Side-chain requirements of a minibinder against a Pontibacillus lipoprotein

The target is the small peptidoglycan-associated lipoprotein from Pontibacillus.

Target sequence: MLKGWLPLVIIFVLMTGSCSPKEASTLNVYEMNPADYSVFLYSEESKIELEENYIDAILELRLSNPEKLGNISLTKSSIFSKETNHPSISHYPALVIQKNGQTLATMTGQKRKNDIFTLLQDTITYK

Starting binder: MLSKKYKRFLKKLLRKVKRFVEKKAKKASDNGSPDSNSSLSKAEQRLKRIDKYIDSDRPDNFDEVLKLIFEVLEEAFKAS

All structures and effects on binding described here are computational predictions rather than measurements.

The K5R/L66W variant is predicted to lose much of the starting design's affinity. In that design, binder Lys5 forms a salt bridge with target Glu49, and binder Leu66 lies against target Tyr30, Ile55 and Leu74. Tryptophan may be too bulky there, but the variant cannot be placed reliably on the target, so its contacts are unknown.

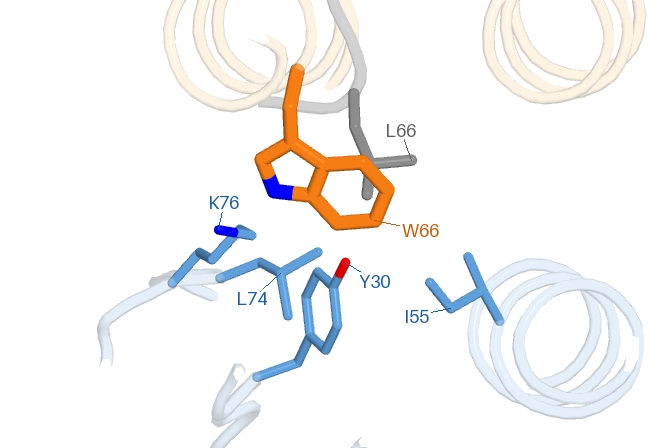
L66W near target Tyr30, Ile55 and Leu74, with the old side chain gray, the new one orange and target residues blue. Throughout, dashed lines are the polar contacts of just the one model drawn; the text follows the consensus of the predictions, so the two can differ.

For F70L with E74L, the computed outcome is strongly negative for binding, with no dependable bound structure. On the binder's third helix, Phe70 originally covers target Ile58, Leu59 and Leu74, while Glu74 pairs with target Arg62 and hydrogen-bonds to the Ile72 backbone. Leucine offers less surface than the ring and cannot make either polar bond, so both mutations could contribute.

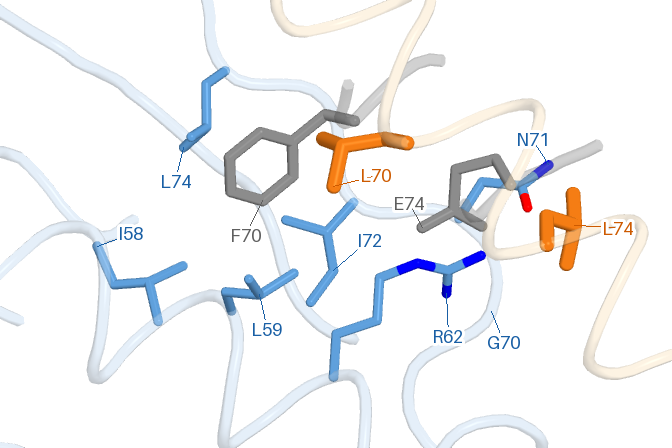
F70L and E74L beside target Ile58, Leu59, Arg62, Ile72 and Leu74.

In the presence of K16E and L66R, predicted binding appears essentially unaffected, and the starting design remains the running best. Binder position 16 exchanges salt bridges with target Asp56 and Glu60 for a like charge near Asp56, but escapes repulsion from target Lys113. Binder Arg66 still rests against target Tyr30 and Ile55, adding a hydrogen bond to Tyr30 and a salt bridge to Glu51. Gains and losses may cancel.

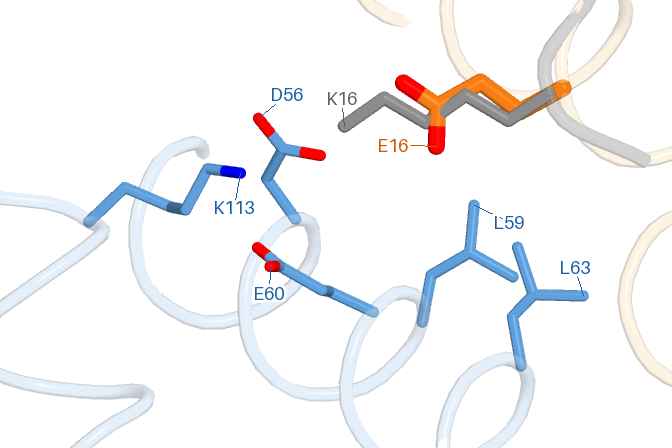
K16E near target Asp56, Leu59, Glu60 and Lys113.

In this model, K5R, L66F, K67R and E74L appear to leave the binder far worse at binding the target. No credible complex emerges. Binder Lys67 only grazes target Leu74 to begin with, so likelier causes are a rigid ring at position 66 or the removal of the acid facing target Arg62.

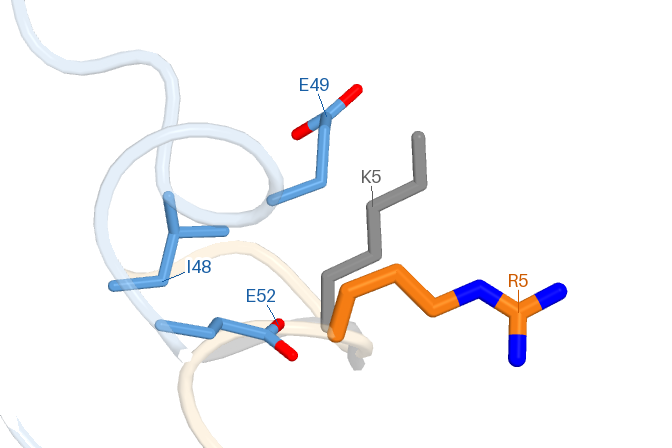
K5R near target Ile48, Glu49 and Glu52, with the variant laid onto the earlier design's pose.

Together, F9Y, K16R, L73Q and E74V are expected to lower affinity sharply. The variant's placement is too uncertain to interpret. In the running best, binder Phe9 contacts target Glu52 and Ile55, and binder Leu73 and Glu74 both engage target Arg62. Making one neighbor polar and the other uncharged may disrupt that arrangement.

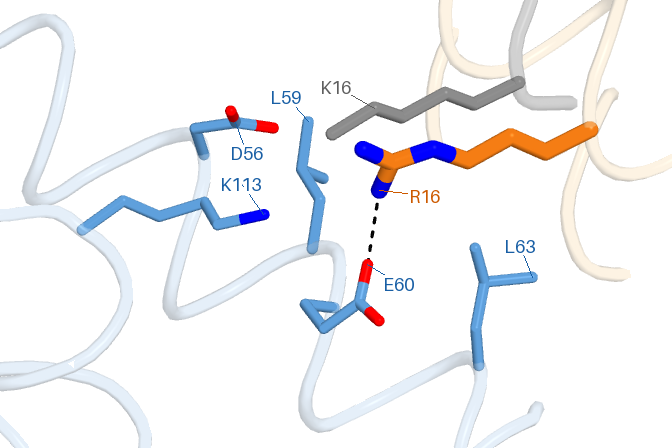
K16R near target Asp56, Leu59, Glu60 and Lys113.

The Y6W/F9W variant is predicted to lose affinity. Both tryptophans, on the binder's first helix, keep their predecessors' partners: target Ile48 for position 6, and Glu52 and Ile55 for position 9. Elsewhere, binder Lys16, Leu66 and Phe70 each lose a packing contact, suggesting that the larger rings disturb the fit.

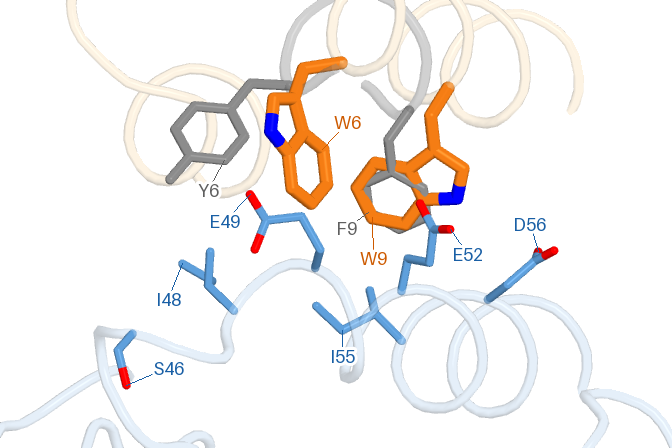
Y6W and F9W beside target Ile48, Glu52 and Ile55.

Computed against the running best, Y6R with K67L is positive for binding, and both mutations are carried forward. Binder Arg6 preserves the contact with target Ile48 and adds salt bridges to Glu51 and Glu52. Binder Leu67 settles against target Leu74 and Thr75, which lysine hardly reached. Each suits its surroundings, one acidic and one largely nonpolar, although their contributions cannot be separated.

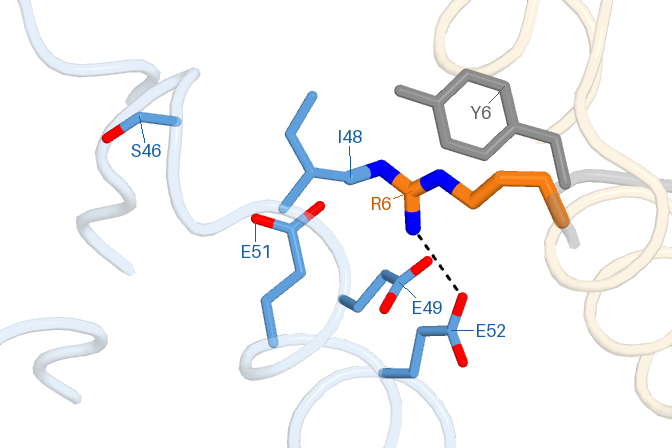
Y6R near target Ile48, Glu51 and Glu52.

With K24R and F77I present, predicted binding appears enhanced, and this variant becomes the running best. Binder Lys24 has no stable partner, whereas arginine reaches a target loop, lying against Pro66 and pairing with Glu67. Binder Ile77 touches target Arg62 and Pro66 as phenylalanine did. The smaller side chain may leave room for the arginine.

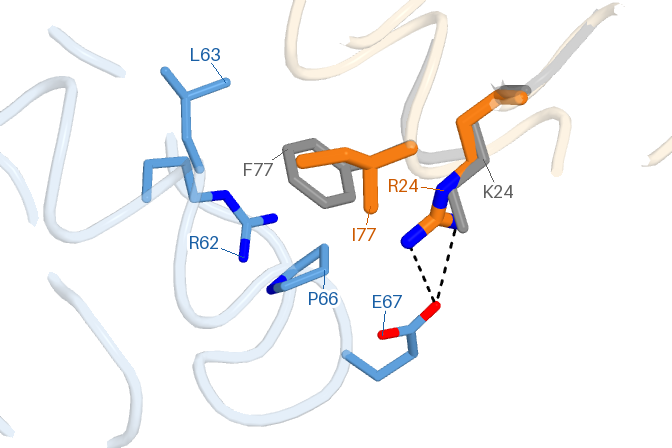
K24R and F77I beside target Arg62, Pro66 and Glu67.

In the model, R6I, F9A, K12D and D63W appear to make the binder worse at binding. Binder positions 6, 12 and 63 all give up salt bridges, and Asp12 now sits near the like charge of target Glu52. Binder Ala9 no longer reaches target Ile55. Binder Trp63 spreads over target Tyr30, Leu74, Thr75 and Lys76, but that added surface apparently fails to compensate.

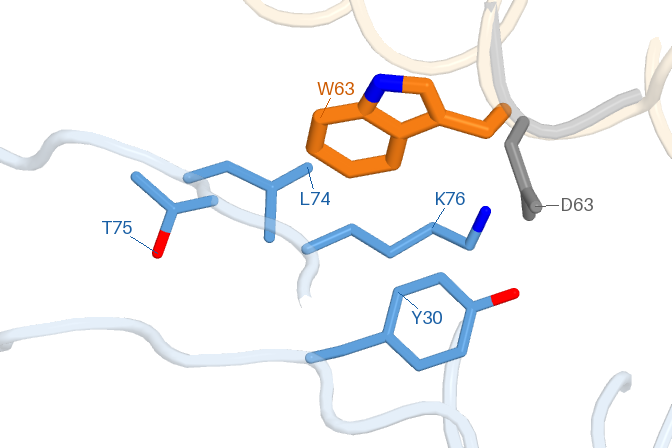
D63W near target Tyr30, Leu74, Thr75 and Lys76.

K16R and E74Q in the binder are expected to lower affinity. Binder Arg16 keeps the salt bridge to target Asp56 but loses Glu60 and Leu59, touching Leu63 instead. Binder Gln74 hydrogen-bonds to target Arg62, Asn71 and the Ile72 backbone, yet cannot pair charges with Arg62. Neutral hydrogen bonds may be an inadequate substitute, though position 16 could share responsibility.

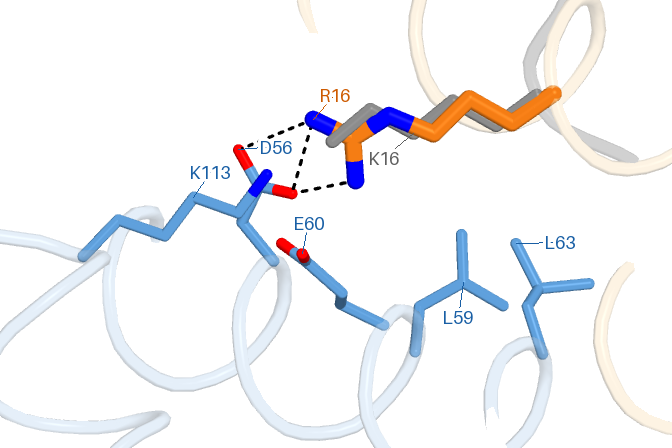
K16R near target Asp56, Glu60, Leu63 and Lys113.

The D63F/I77F variant is predicted to bind more weakly than the running best. Binder Phe63 gains nonpolar contact at the cost of aspartate's hydrogen bond to target Tyr30 and salt bridge to Lys76. The restored binder Phe77 keeps the same partners, but binder Arg24 loses target Pro66 and Glu67, consistent with competition for space.

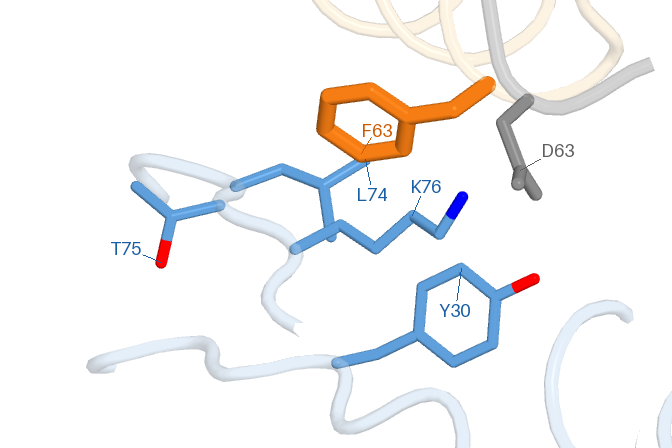
D63F near target Tyr30, Leu74, Thr75 and Lys76.

The computed outcome of L67M with L73Y is strongly negative for binding. Binder Met67 retains target Thr75 but loses Leu74. Binder Tyr73 keeps target Arg62 and Leu63 and adds a hydrogen bond to the Arg62 backbone, while binder Lys16, Arg24 and Ile77 each shed a contact. The ring may crowd its neighbors, although these modest changes do not fully explain so large a loss.

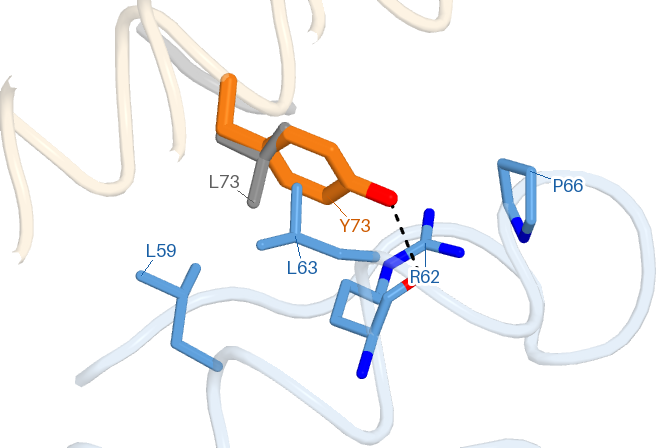
L73Y near target Leu59, Arg62, Leu63 and Pro66.

In the presence of F20Y and L67Y, modelled binding appears diminished. Binder Tyr20 holds target Leu63 but loses Pro66, and binder Arg24 detaches from the same loop. Binder Tyr67 only brushes target Leu74, where leucine engaged both Leu74 and Thr75. Neither site seems to reward the larger, more polar side chain.

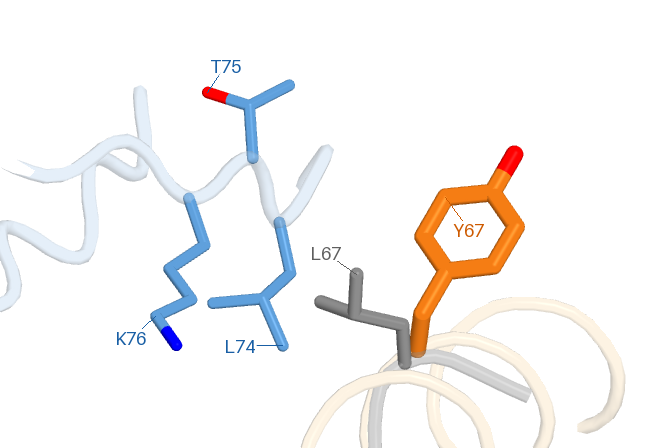
L67Y near target Leu74, Thr75 and Lys76.

In this model, K5R, R24H, F70G and I77Y appear to leave a far weaker binder. Its Arg5 pairs with target Glu52 rather than Glu49, His24 finds no lasting partner, and Tyr77 trades target Arg62 for Gly70. Binder Gly70 abandons the patch of target Ile55, Ile58, Leu59 and Leu74, and binder Glu74 loses its salt bridge. Removing the central ring is plausibly the main cost, especially as glycine also destabilizes helices.

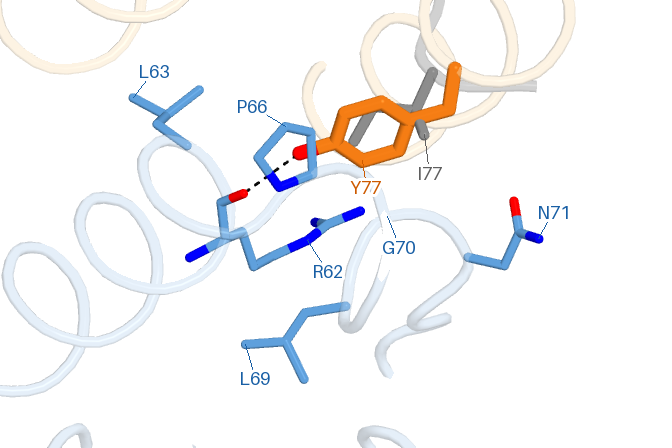
I77Y near target Arg62, Pro66 and Gly70.

F62T with E74Y is expected to reduce affinity. Binder Thr62 loses phenylalanine's contact with target Ile55 and scarcely reaches Ile48. Binder Tyr74 lies against target Asn71 and Ile72 but forms no salt bridge to Arg62. Either the lost nonpolar surface or the lost charge could be responsible.

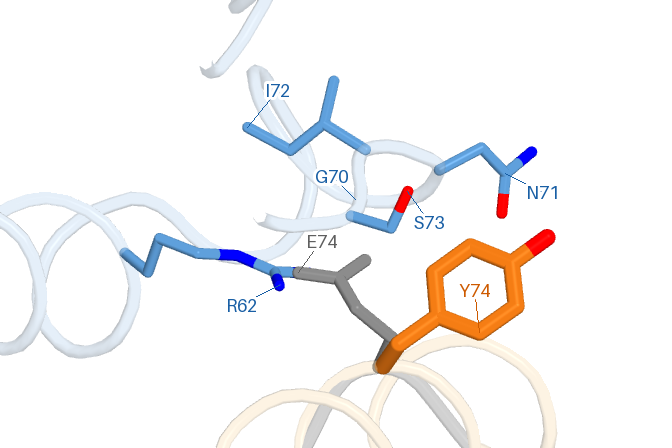
E74Y near target Arg62, Asn71 and Ile72, with the old binder laid onto the new pose.

The K16E/I77V variant is predicted to roughly keep the affinity of the running best, and is not adopted. Binder Val77 preserves the contacts with target Arg62 and Pro66. Binder Glu16 again forfeits its salt bridges while still touching target Leu59. Its charge may matter little because acidic Asp56 and Glu60 and basic Lys113 all lie nearby on the target.

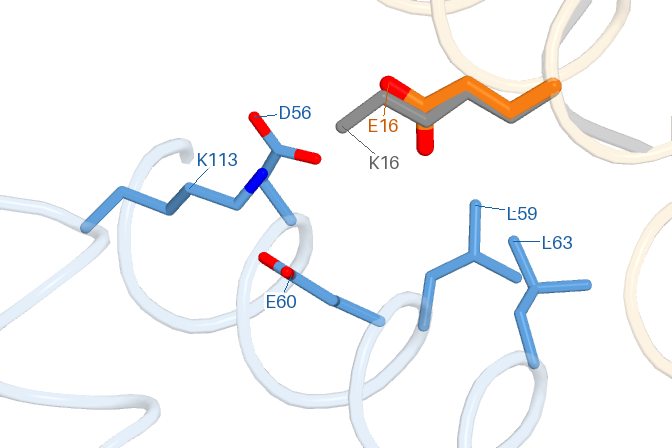
K16E near target Asp56, Leu59, Glu60 and Lys113.

Computed against the running best, K5R, K23R, E44L and F62Y are positive for binding, and all are kept. Binder Tyr62 moves from target Ile55 to Ile48 and hydrogen-bonds to Glu51. Binder Arg5 stays against target Glu49 but pairs with Glu52, which binder Arg6 relinquishes. Binder positions 23 and 44 make no steady target contact before or after. Tyrosine's hydroxyl is a plausible source of the gain, but no mutation is isolated, and K5R also occurs in much weaker predicted binders.

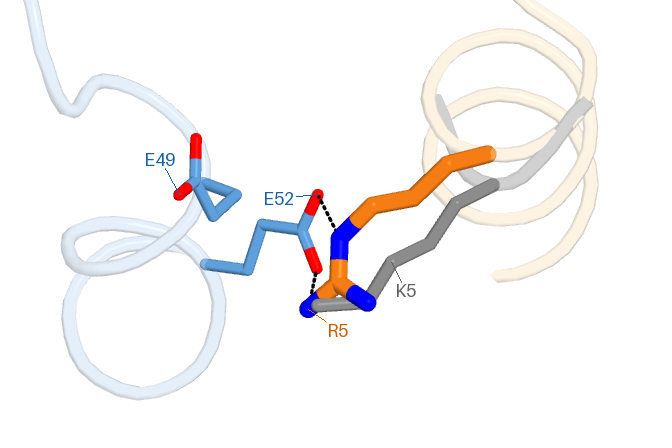
K5R beside target Glu49 and Glu52.

This variant, carrying K5R, Y6R, K23R, K24R, E44L, F62Y, K67L and F77I, is the best overall. It has a confidently modelled interface and is predicted to bind far better than the starting design.

Final binder: MLSKRRKRFLKKLLRKVKRFVERRAKKASDNGSPDSNSSLSKALQRLKRIDKYIDSDRPDNYDEVLLLIFEVLEEAIKAS

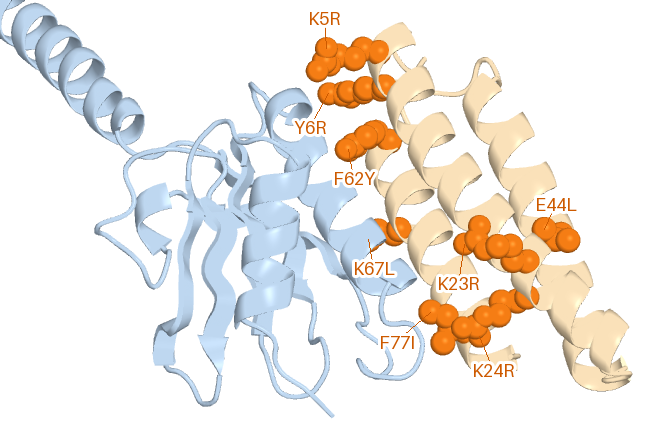
The final complex, with the target pale blue, the binder pale orange and side chains that differ from the start as orange spheres.

The predictions favor a nonpolar center with matched charges around it, although every variant combines mutations and single-position preferences remain inferences. Binder Phe70 covers target Ile55, Ile58, Leu59 and Leu74, supported by Phe9, Phe20, Val17 and leucines at 13, 66, 67 and 73. At the margins, the favored binder residues are Glu74 opposite target Arg62, Asp63 opposite Lys76, Arg24 opposite Glu67, and Tyr62 with basic residues at 5, 6 and 12 along the target's acidic helix. Position 77 seems to suit a small branched side chain, while position 16 tolerates charge reversal. The predictions argue against shrinking Phe70, replacing the acids at 63 and 74, changing Phe9, or placing aromatic rings at 66, 67, 73 and 77.